A lone tryptophan sits in the middle of our binding site, with a loop bearing proline and phenylalanine on one side and a helix and an open strand edge on the other. It belongs to the target, the hydrogenase maturation factor HypA from Desulfarculaceae.

Here is the target sequence: MSIAQSLLSIVLEEAGRHQVQRVTKVAVKVGAWANVVPSSLTFSFDLIKEGTLAAEAILAIEQMPAQGVCHACGASIDMAQPVFACPECHSKDIELTSGQELYVDHIEAE

And here is our starting design, a minibinder of 73 residues: PPETDQEAFELLRELAQYAEDNGMSDSETRRLGRRIIASFPPDDARLLMRYHSVHIEIYRNMGRRGPPRLIHN

Predicted complex (target, then binder):
């Protein structure tokens, strides 16, 4: 099941619980390490939303940064493009602290 | 030439996109990703496994936060 199908399913289930007329916005948070291309996700969502309560909904994607920490020197590391060692001290003792997000943050409906 | 570890991250990213586009099962995706990682030293493999695990678990965990907040306008 694709990401777009999963998003739509979550959206329609929650919208159905609230007896809304239509969904107008789906706000999604996407971490850099989730390997999601926003334009591809939007295109897929726009195709499958037809004929549903979400047919006119805008998919709003907020990209969350990928960041890590070096446990050897304490440096904060930009992990948007993964690195294998700390750029400051070259230790391989690094840990991802953010960038793993993929979820529906909220839905707007009428 | 490109670093081998960097090529592994790129391959895992490409596998994730391919799996999304083609509806691959989690188990098949996990199996292929582990083959990419198996040739790397343990320290490098740890970070690659973390990256791979994020991809595999991400679809499974999308609903685990509970229902999204609905704003009725």
């Amino acid at each position: 099941m694709s990401i777009a199908q999963s998003l739509l399913s979550i959206v329609l289930e929650e919208a159905g619980r609230h007896q809304v007329q239509r969904v107008t916005k789906v706000a999604v948070k996407v971490g850099a390490w989730a390997n999601v291309v926003p334009s591809s996700l939007t295109f897929s969502f726009d195709l499958i939303k037809e004929g549903t309560l979400a047919a006119e909904a805008i998919l709003a994607i907020e990209q969350m940064p990928a960041q890590g920490v070096c446990h050897a020197c304490g440096a904060s590391i930009d992990m948007a493009q993964p690195v294998f060692a700390c750029p400051e001290c070259h230790s391989k003792d690094i840990e991802l602290t953010s960038g793993q997000e993929l979820y529906v943050d909220h839905i707007e409906a009428e | 030439p490109p670093e081998t570890d960097q090529e592994a991250f790129e391959l895992l990213r490409e596998l994730a996109q391919y799996a999304e586009d083609n509806g691959m099962s989690d188990s098949e995706t996990r199996r292929l990703g582990r083959r990419i990682i198996a040739s790397f030293p343990p320290d490098d493999a740890r970070l690659l496994m973390r990256y791979h695990s994020v991809h595999i678990e991400i679809y499974r965990n999308m609903g685990r936060r509970g229902p999204p907040r609905l704003i009725h306008n």

Every structure and every verdict on binding here comes from computation, and none from experiment.

At the start, the binder's first helix lies against the target's P82 and F84. Its third helix runs past the tryptophan, W33, and its tail pairs with the target's last strand. Each candidate is made from the running best, and the positions we change are always the binder's.

We begin with D to L at position 5, Y to N at position 51 and P to K at position 68. On the target, D5 touches F84, Y51 meets W33, P82 and N35, and P68 rests on I10, E14 and V104. The combination is predicted to be damaging, and yields no reliable model of the complex. Losing either ring could cost packing, but we cannot single out one change.

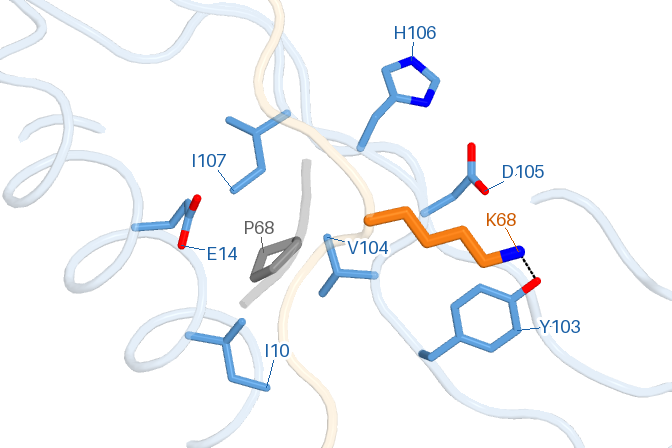
P to K at position 68 near target I10, E14 and V104, with the old side chain gray, the new one orange and target residues blue. These views use one predicted model apiece and draw its polar contacts as dashes; a bond that most other predictions lack is treated as absent in the text.

Next comes L to A at position 48, where the leucine reaches from the third helix to the target's F84. This is predicted to be damaging, and the binder can no longer be placed with confidence. Alanine is probably too short to maintain the hydrophobic packing around that ring.

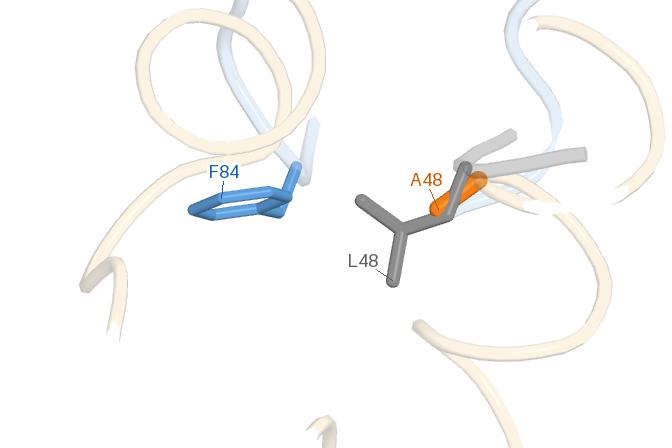
L to A at position 48 beside target F84, with the variant laid onto the earlier pose.

Now consider E to Q at position 3, in the opening loop, where the glutamate has no lasting contact with the target. The change is predicted to be tolerated. Glutamine finds no steady partner either, so the charge here seems to matter little.

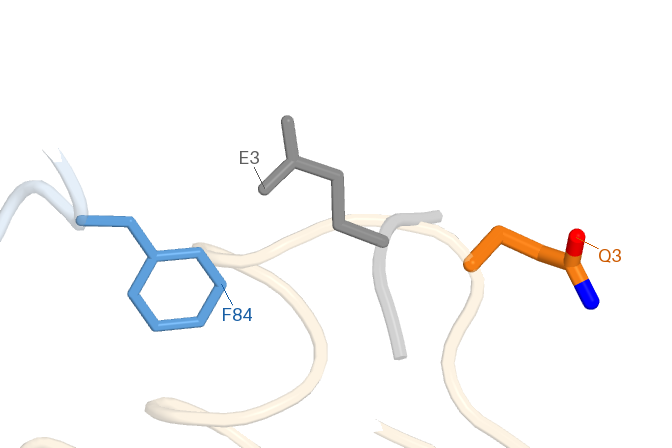
E to Q at position 3, shown with target F84.

The next candidate combines V to P at position 54, R to P at position 65 and H to F at position 72. V54 sits against the target's W33 and Q100, R65 lies on its Y103, and H72 grazes its V20 and A109. Together they are predicted to be damaging, with no dependable pose. Proline inside the third helix is a plausible suspect, since it cannot donate a backbone hydrogen bond, but it is never tested alone.

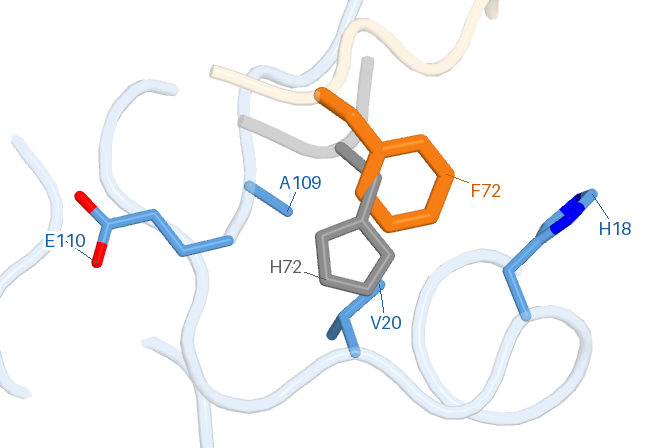
H to F at position 72 near target H18, V20 and A109.

Take E to Q at position 20, R to E at position 50 and L to G at position 70. E20 brushes the target's M1 and S2, and R50 its W33, L96 and Q100, while L70 nestles among its E14, H18, V20 and A109. This set is predicted to be damaging and leaves the binder's placement uncertain. Glycine would empty the leucine's niche and loosen the strand, though the charge reversal may also contribute.

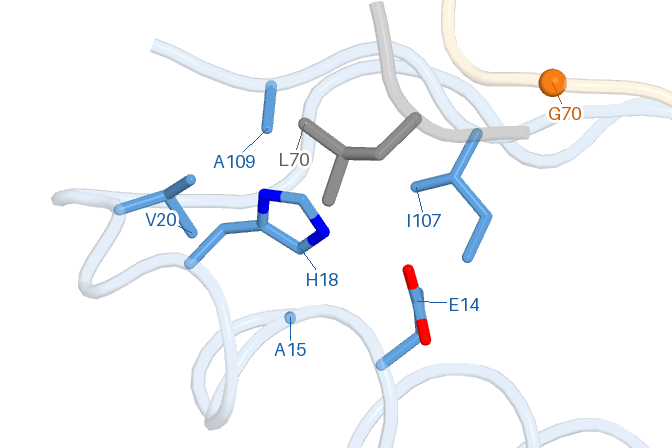
L to G at position 70 among target E14, H18, V20 and A109, with the variant laid onto the earlier pose.

What about Q to R at position 6, F to H at position 9 and L to I at position 47? On the target, Q6 skims P82, F9 covers P82 and F84, and L47 touches W33, M79 and I94. The candidate is predicted to be damaging, and there is no trustworthy complex to inspect. A more polar ring and a beta-branched helix residue might each disturb this hydrophobic patch.

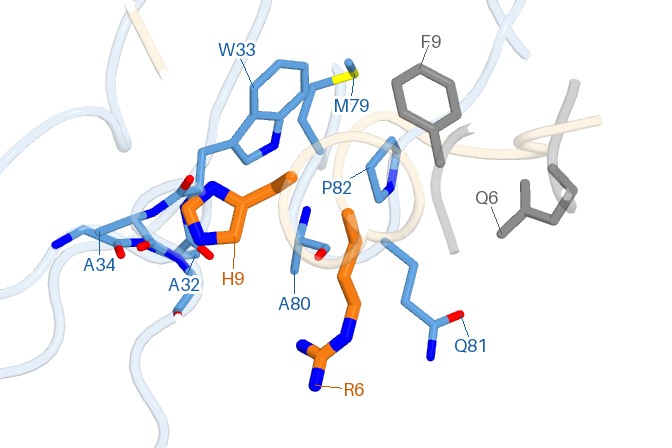
F to H at position 9 and Q to R at position 6 near target W33, N35 and P82, laid onto the earlier pose.

We turn to R to A at position 65, the loop residue lying on the target's Y103. It is predicted to be tolerated. Alanine makes no steady contact, and the binder's R46 loses its hydrogen bond to the backbone of target K92. Neither interaction appears essential in the starting design, which is still the running best.

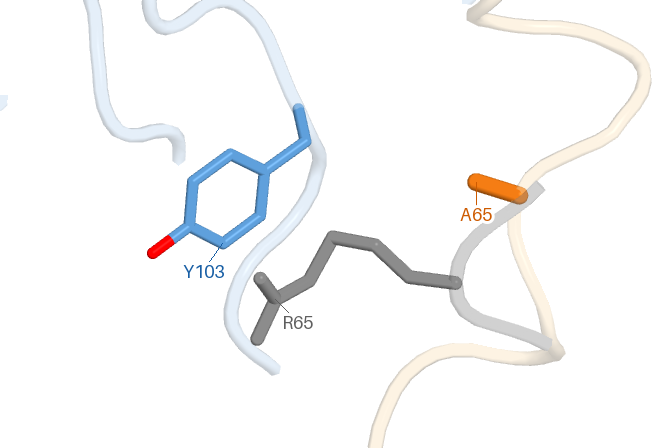
R to A at position 65 beside target Y103.

Now we have D to L at position 5, F to M at position 9 and V to A at position 54. Recall their target partners: F84 for D5, P82 and F84 for F9, and W33 and Q100 for V54. This candidate is predicted to be strongly advantageous, and all three changes pass into the running best.

L5 stays on F84, M9 adds W33, and A54 packs against Q100 and hydrogen-bonds to it through the backbone. The binder's R50 gains a salt bridge to target D93 and a hydrogen bond to the I94 backbone, while its L47 leaves W33 and M79. Leucine probably suits an aromatic neighbour better than a charged aspartate does, and alanine may let the helix settle differently, but this candidate cannot divide the credit.

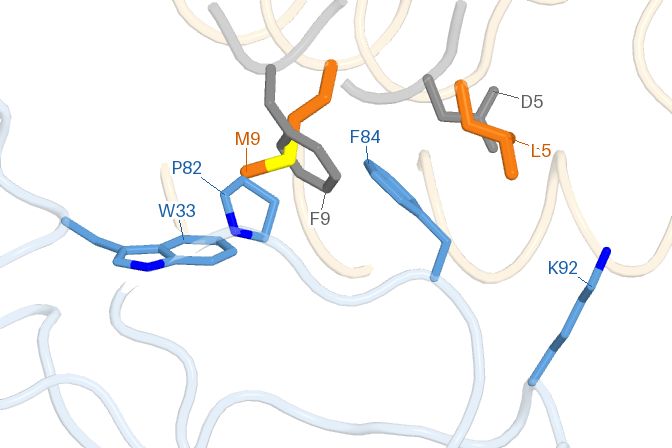
F to M at position 9 and D to L at position 5 with target W33, P82 and F84.

From there we try R to M at position 65, where arginine still leans on the target's Y103. The change is predicted to be severely damaging. Methionine keeps that contact, but far away the binder's M9 loses W33 and F84, and its R46 comes close to the like charge of target K92. The local contacts do not explain so large an effect.

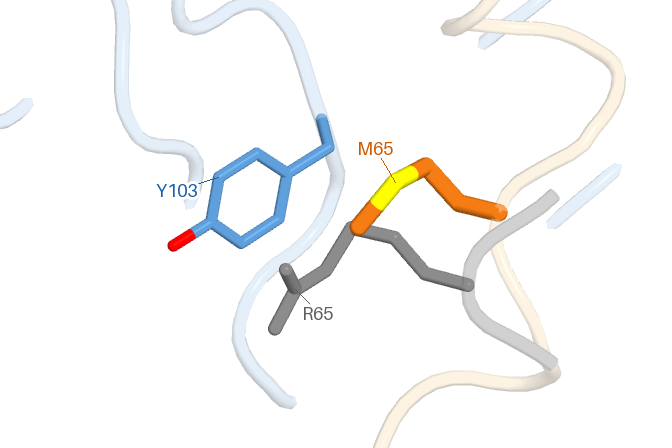
R to M at position 65 beside target Y103.

Then comes M to W at position 62, near the end of the third helix, where methionine fits against the target's S6, L7 and L102. This one is predicted to be damaging. Tryptophan keeps those partners and adds I3 and Y103, so touching more is no guarantee. Perhaps a rigid, bulky ring fits here less comfortably than a flexible chain.

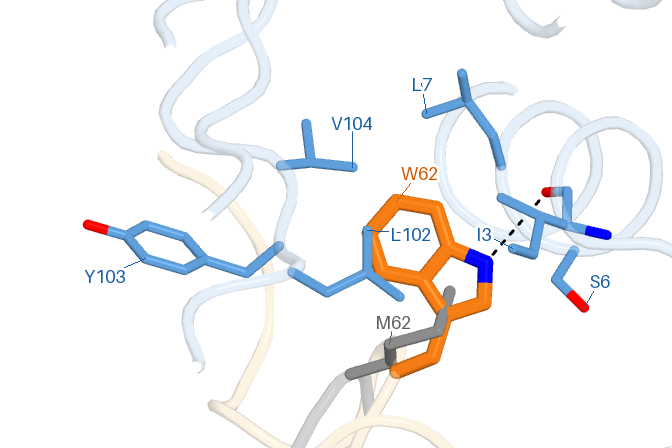
M to W at position 62 among target I3, S6, L7, L102 and Y103.

Our next candidate carries Q to I at position 6, D to E at position 44 and R to N at position 65. Q6 lightly touches the target's P82 and F84, D44 forms a salt bridge with its K92, and R65 rests on its Y103. The result is predicted to be very damaging. I6 has no steady contact, E44 trades K92 for F84, and N65 hardly reaches Y103. The lost salt bridge may matter, though the binder's M9 also slips off W33 and F84.

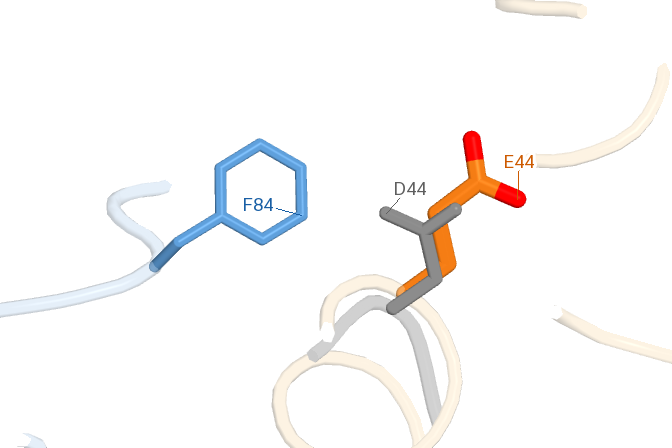
D to E at position 44 near target F84, with the old binder laid onto the new pose.

Move to the binder's strand for I to Q at position 71. Isoleucine lies against the target's H106 and E108, and its backbone pairs with I107 and A109. Glutamine is predicted to be severely damaging, although it keeps all those contacts. Farther off, the binder's D44 loses K92 and its M9 loses W33. One possible reading is that beta-branched, hydrophobic isoleucine steadies the strand and, through it, the whole pose.

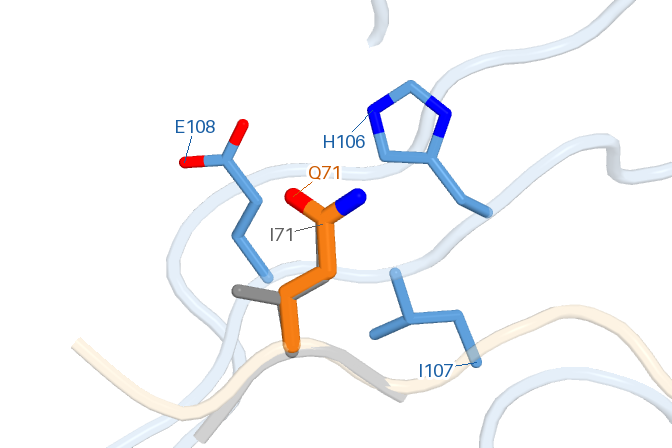
I to Q at position 71 alongside target H106, I107 and E108.

Back in the first helix, we try M to F at position 9, where methionine touches the target's W33, P82 and F84. Restoring the starting residue is predicted to be advantageous, and F9 joins the running best. It has the same partners, and the binder's A54 now reaches W33 too. A flat ring probably fits better among these three target rings.

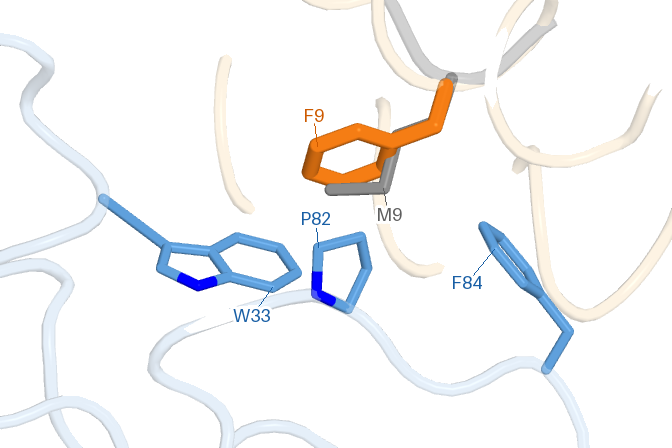
M to F at position 9 among target W33, P82 and F84.

Next are D to E at position 21, A to V at position 54 and H to F at position 72. D21 has no steady partner, A54 meets the target's W33 and Q100, and H72 skims its H18, V20 and A109. The trio is predicted to be tolerated, leaving the running best unchanged. E21 brushes target M1, V54 makes only light contact, and F72 settles on V20. Position 54 seems able to take either small residue.

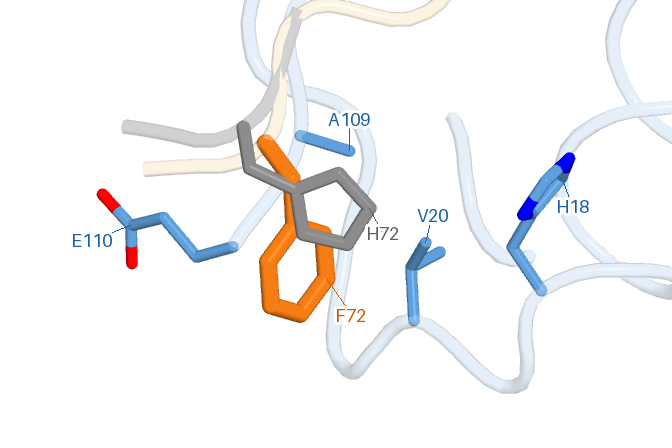
H to F at position 72 with target H18, V20 and A109.

Consider L to M at position 5, D to W at position 43 and G to Y at position 63. L5 sits on the target's F84, while D43 and G63 only graze its K92 and I10, respectively. These changes are predicted to be tolerated and are not kept. M5 holds F84, W43 stays marginal, and Y63 lies on I10 and hydrogen-bonds to target S6. The added contacts bring no evident net benefit.

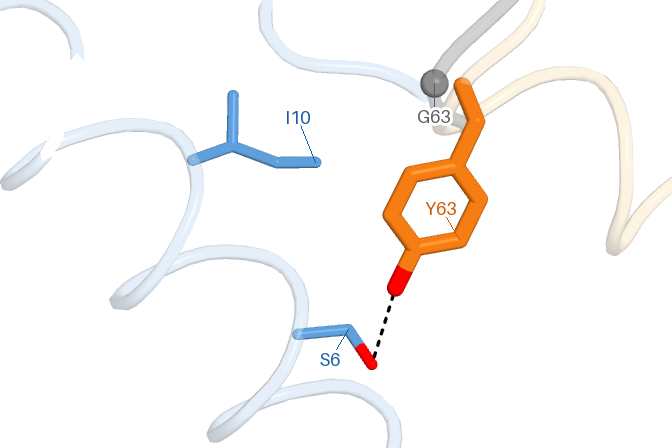
G to Y at position 63 beside target S6 and I10.

Here is H to F at position 72 by itself, replacing the histidine that skims the target's H18, V20 and A109. It is predicted to be tolerated, and the running best stands. F72 gains packing against V20 while the binder's L70 loses E14 and A109, so gain and loss may cancel.

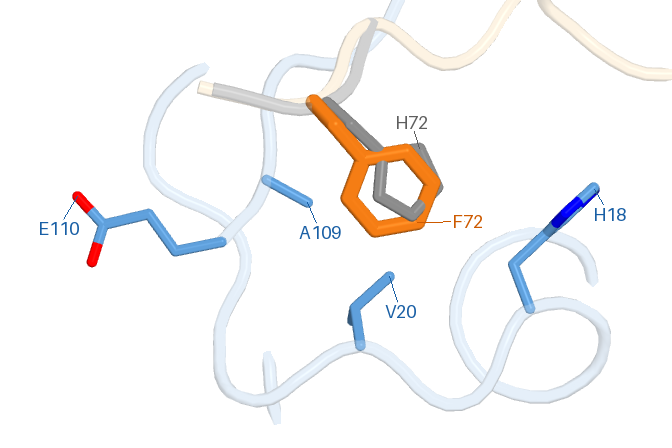
H to F at position 72 near target V20, A109 and E110.

Now take D to W at position 44, E to S at position 57 and Y to L at position 59. D44 pairs with the target's K92, E57 hydrogen-bonds to its Q100, and Y59 touches its L102. This candidate is predicted to be heavily damaging. W44 moves to F84, S57 has no steady partner, and L59 shifts to target S2 and I3. The salt bridges of both D44 and R50 disappear, a plausible cost that we cannot assign to one change.

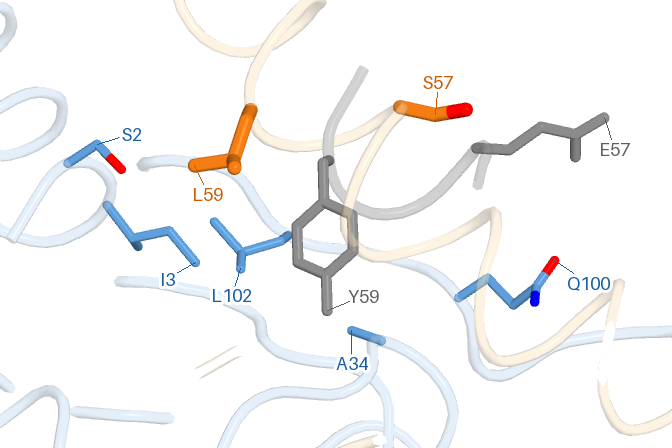
Y to L at position 59 and E to S at position 57 with target S2, I3, Q100 and L102.

What happens with L to P at position 5, where leucine rests on the target's F84? Proline is predicted to be tolerated, though it is not carried forward. It keeps the contact, and the binder's Q6 joins it on F84. The beginning of a helix accommodates proline fairly well, and its ring presumably supplies enough nonpolar surface.

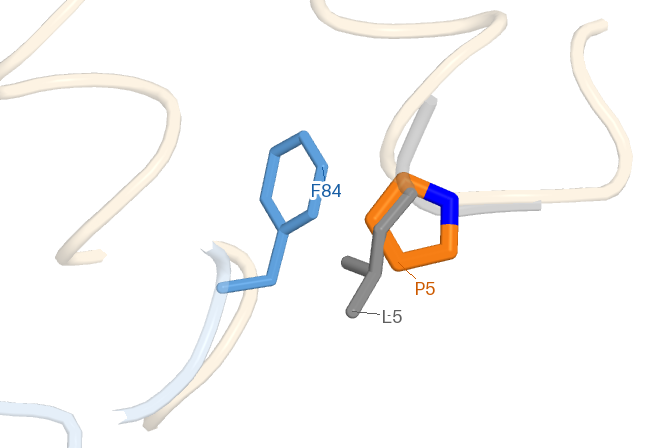
L to P at position 5 against target F84.

We also combine L to P at position 5 with L to A at position 11 and E to R at position 57. L5 touches the target's F84, L11 has no steady target contact, and E57 hydrogen-bonds to target Q100. The set is predicted to be tolerated, without displacing the running best. P5 stays on F84, and neither A11 nor R57 holds the target. The binder's A54 also loses its hydrogen bond to Q100, suggesting that both bonds are dispensable.

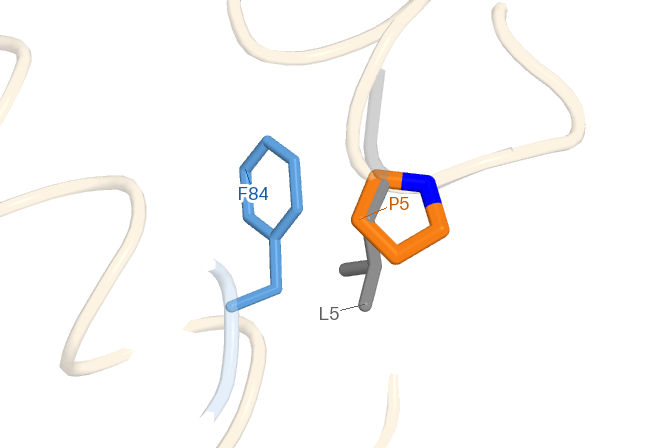
L to P at position 5, shown with target F84.

The best design overall is therefore the one that restores F9, and its sequence is: PPETLQEAFELLRELAQYAEDNGMSDSETRRLGRRIIASFPPDDARLLMRYHSAHIEIYRNMGRRGPPRLIHN

It differs from the start by D to L at position 5 and V to A at position 54. Together these are predicted to be strongly advantageous, and the interface is modelled with confidence.

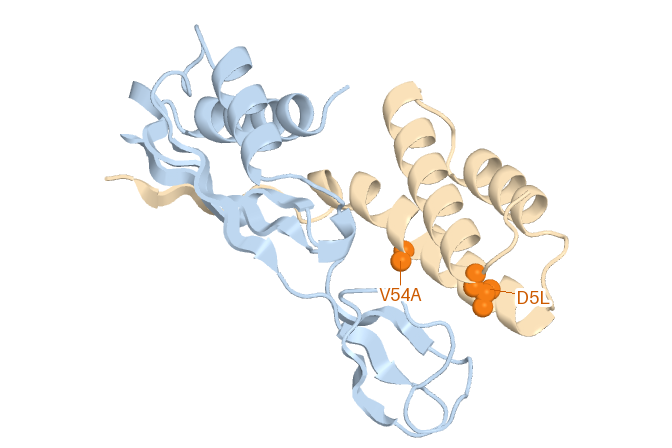
The whole final complex, with the target pale blue, the binder pale orange and the side chains that differ from the start as orange spheres.

So what does this target want? Around its W33, P82 and F84, the predictions favor nonpolar binder side chains: leucine, methionine or proline at position 5, phenylalanine over methionine at 9, and leucine over alanine at 48. The binder's L47 and Y51 complete that patch, while D44 and R50 pair with the target's K92 and D93, although these four are only changed in combination with others. Farther along, the predictions favor a small residue at 54, methionine over tryptophan at 62, and a paired strand carrying L70 and, especially, I71.

They argue against glutamine at 71 and methionine at 65 and, less certainly, against proline within the third helix, glycine in the strand or replacing D44. Extra aromatic bulk at the margins brings no predicted gain, so the favored design keeps its nonpolar patch, its salt bridges and its strand pairing together.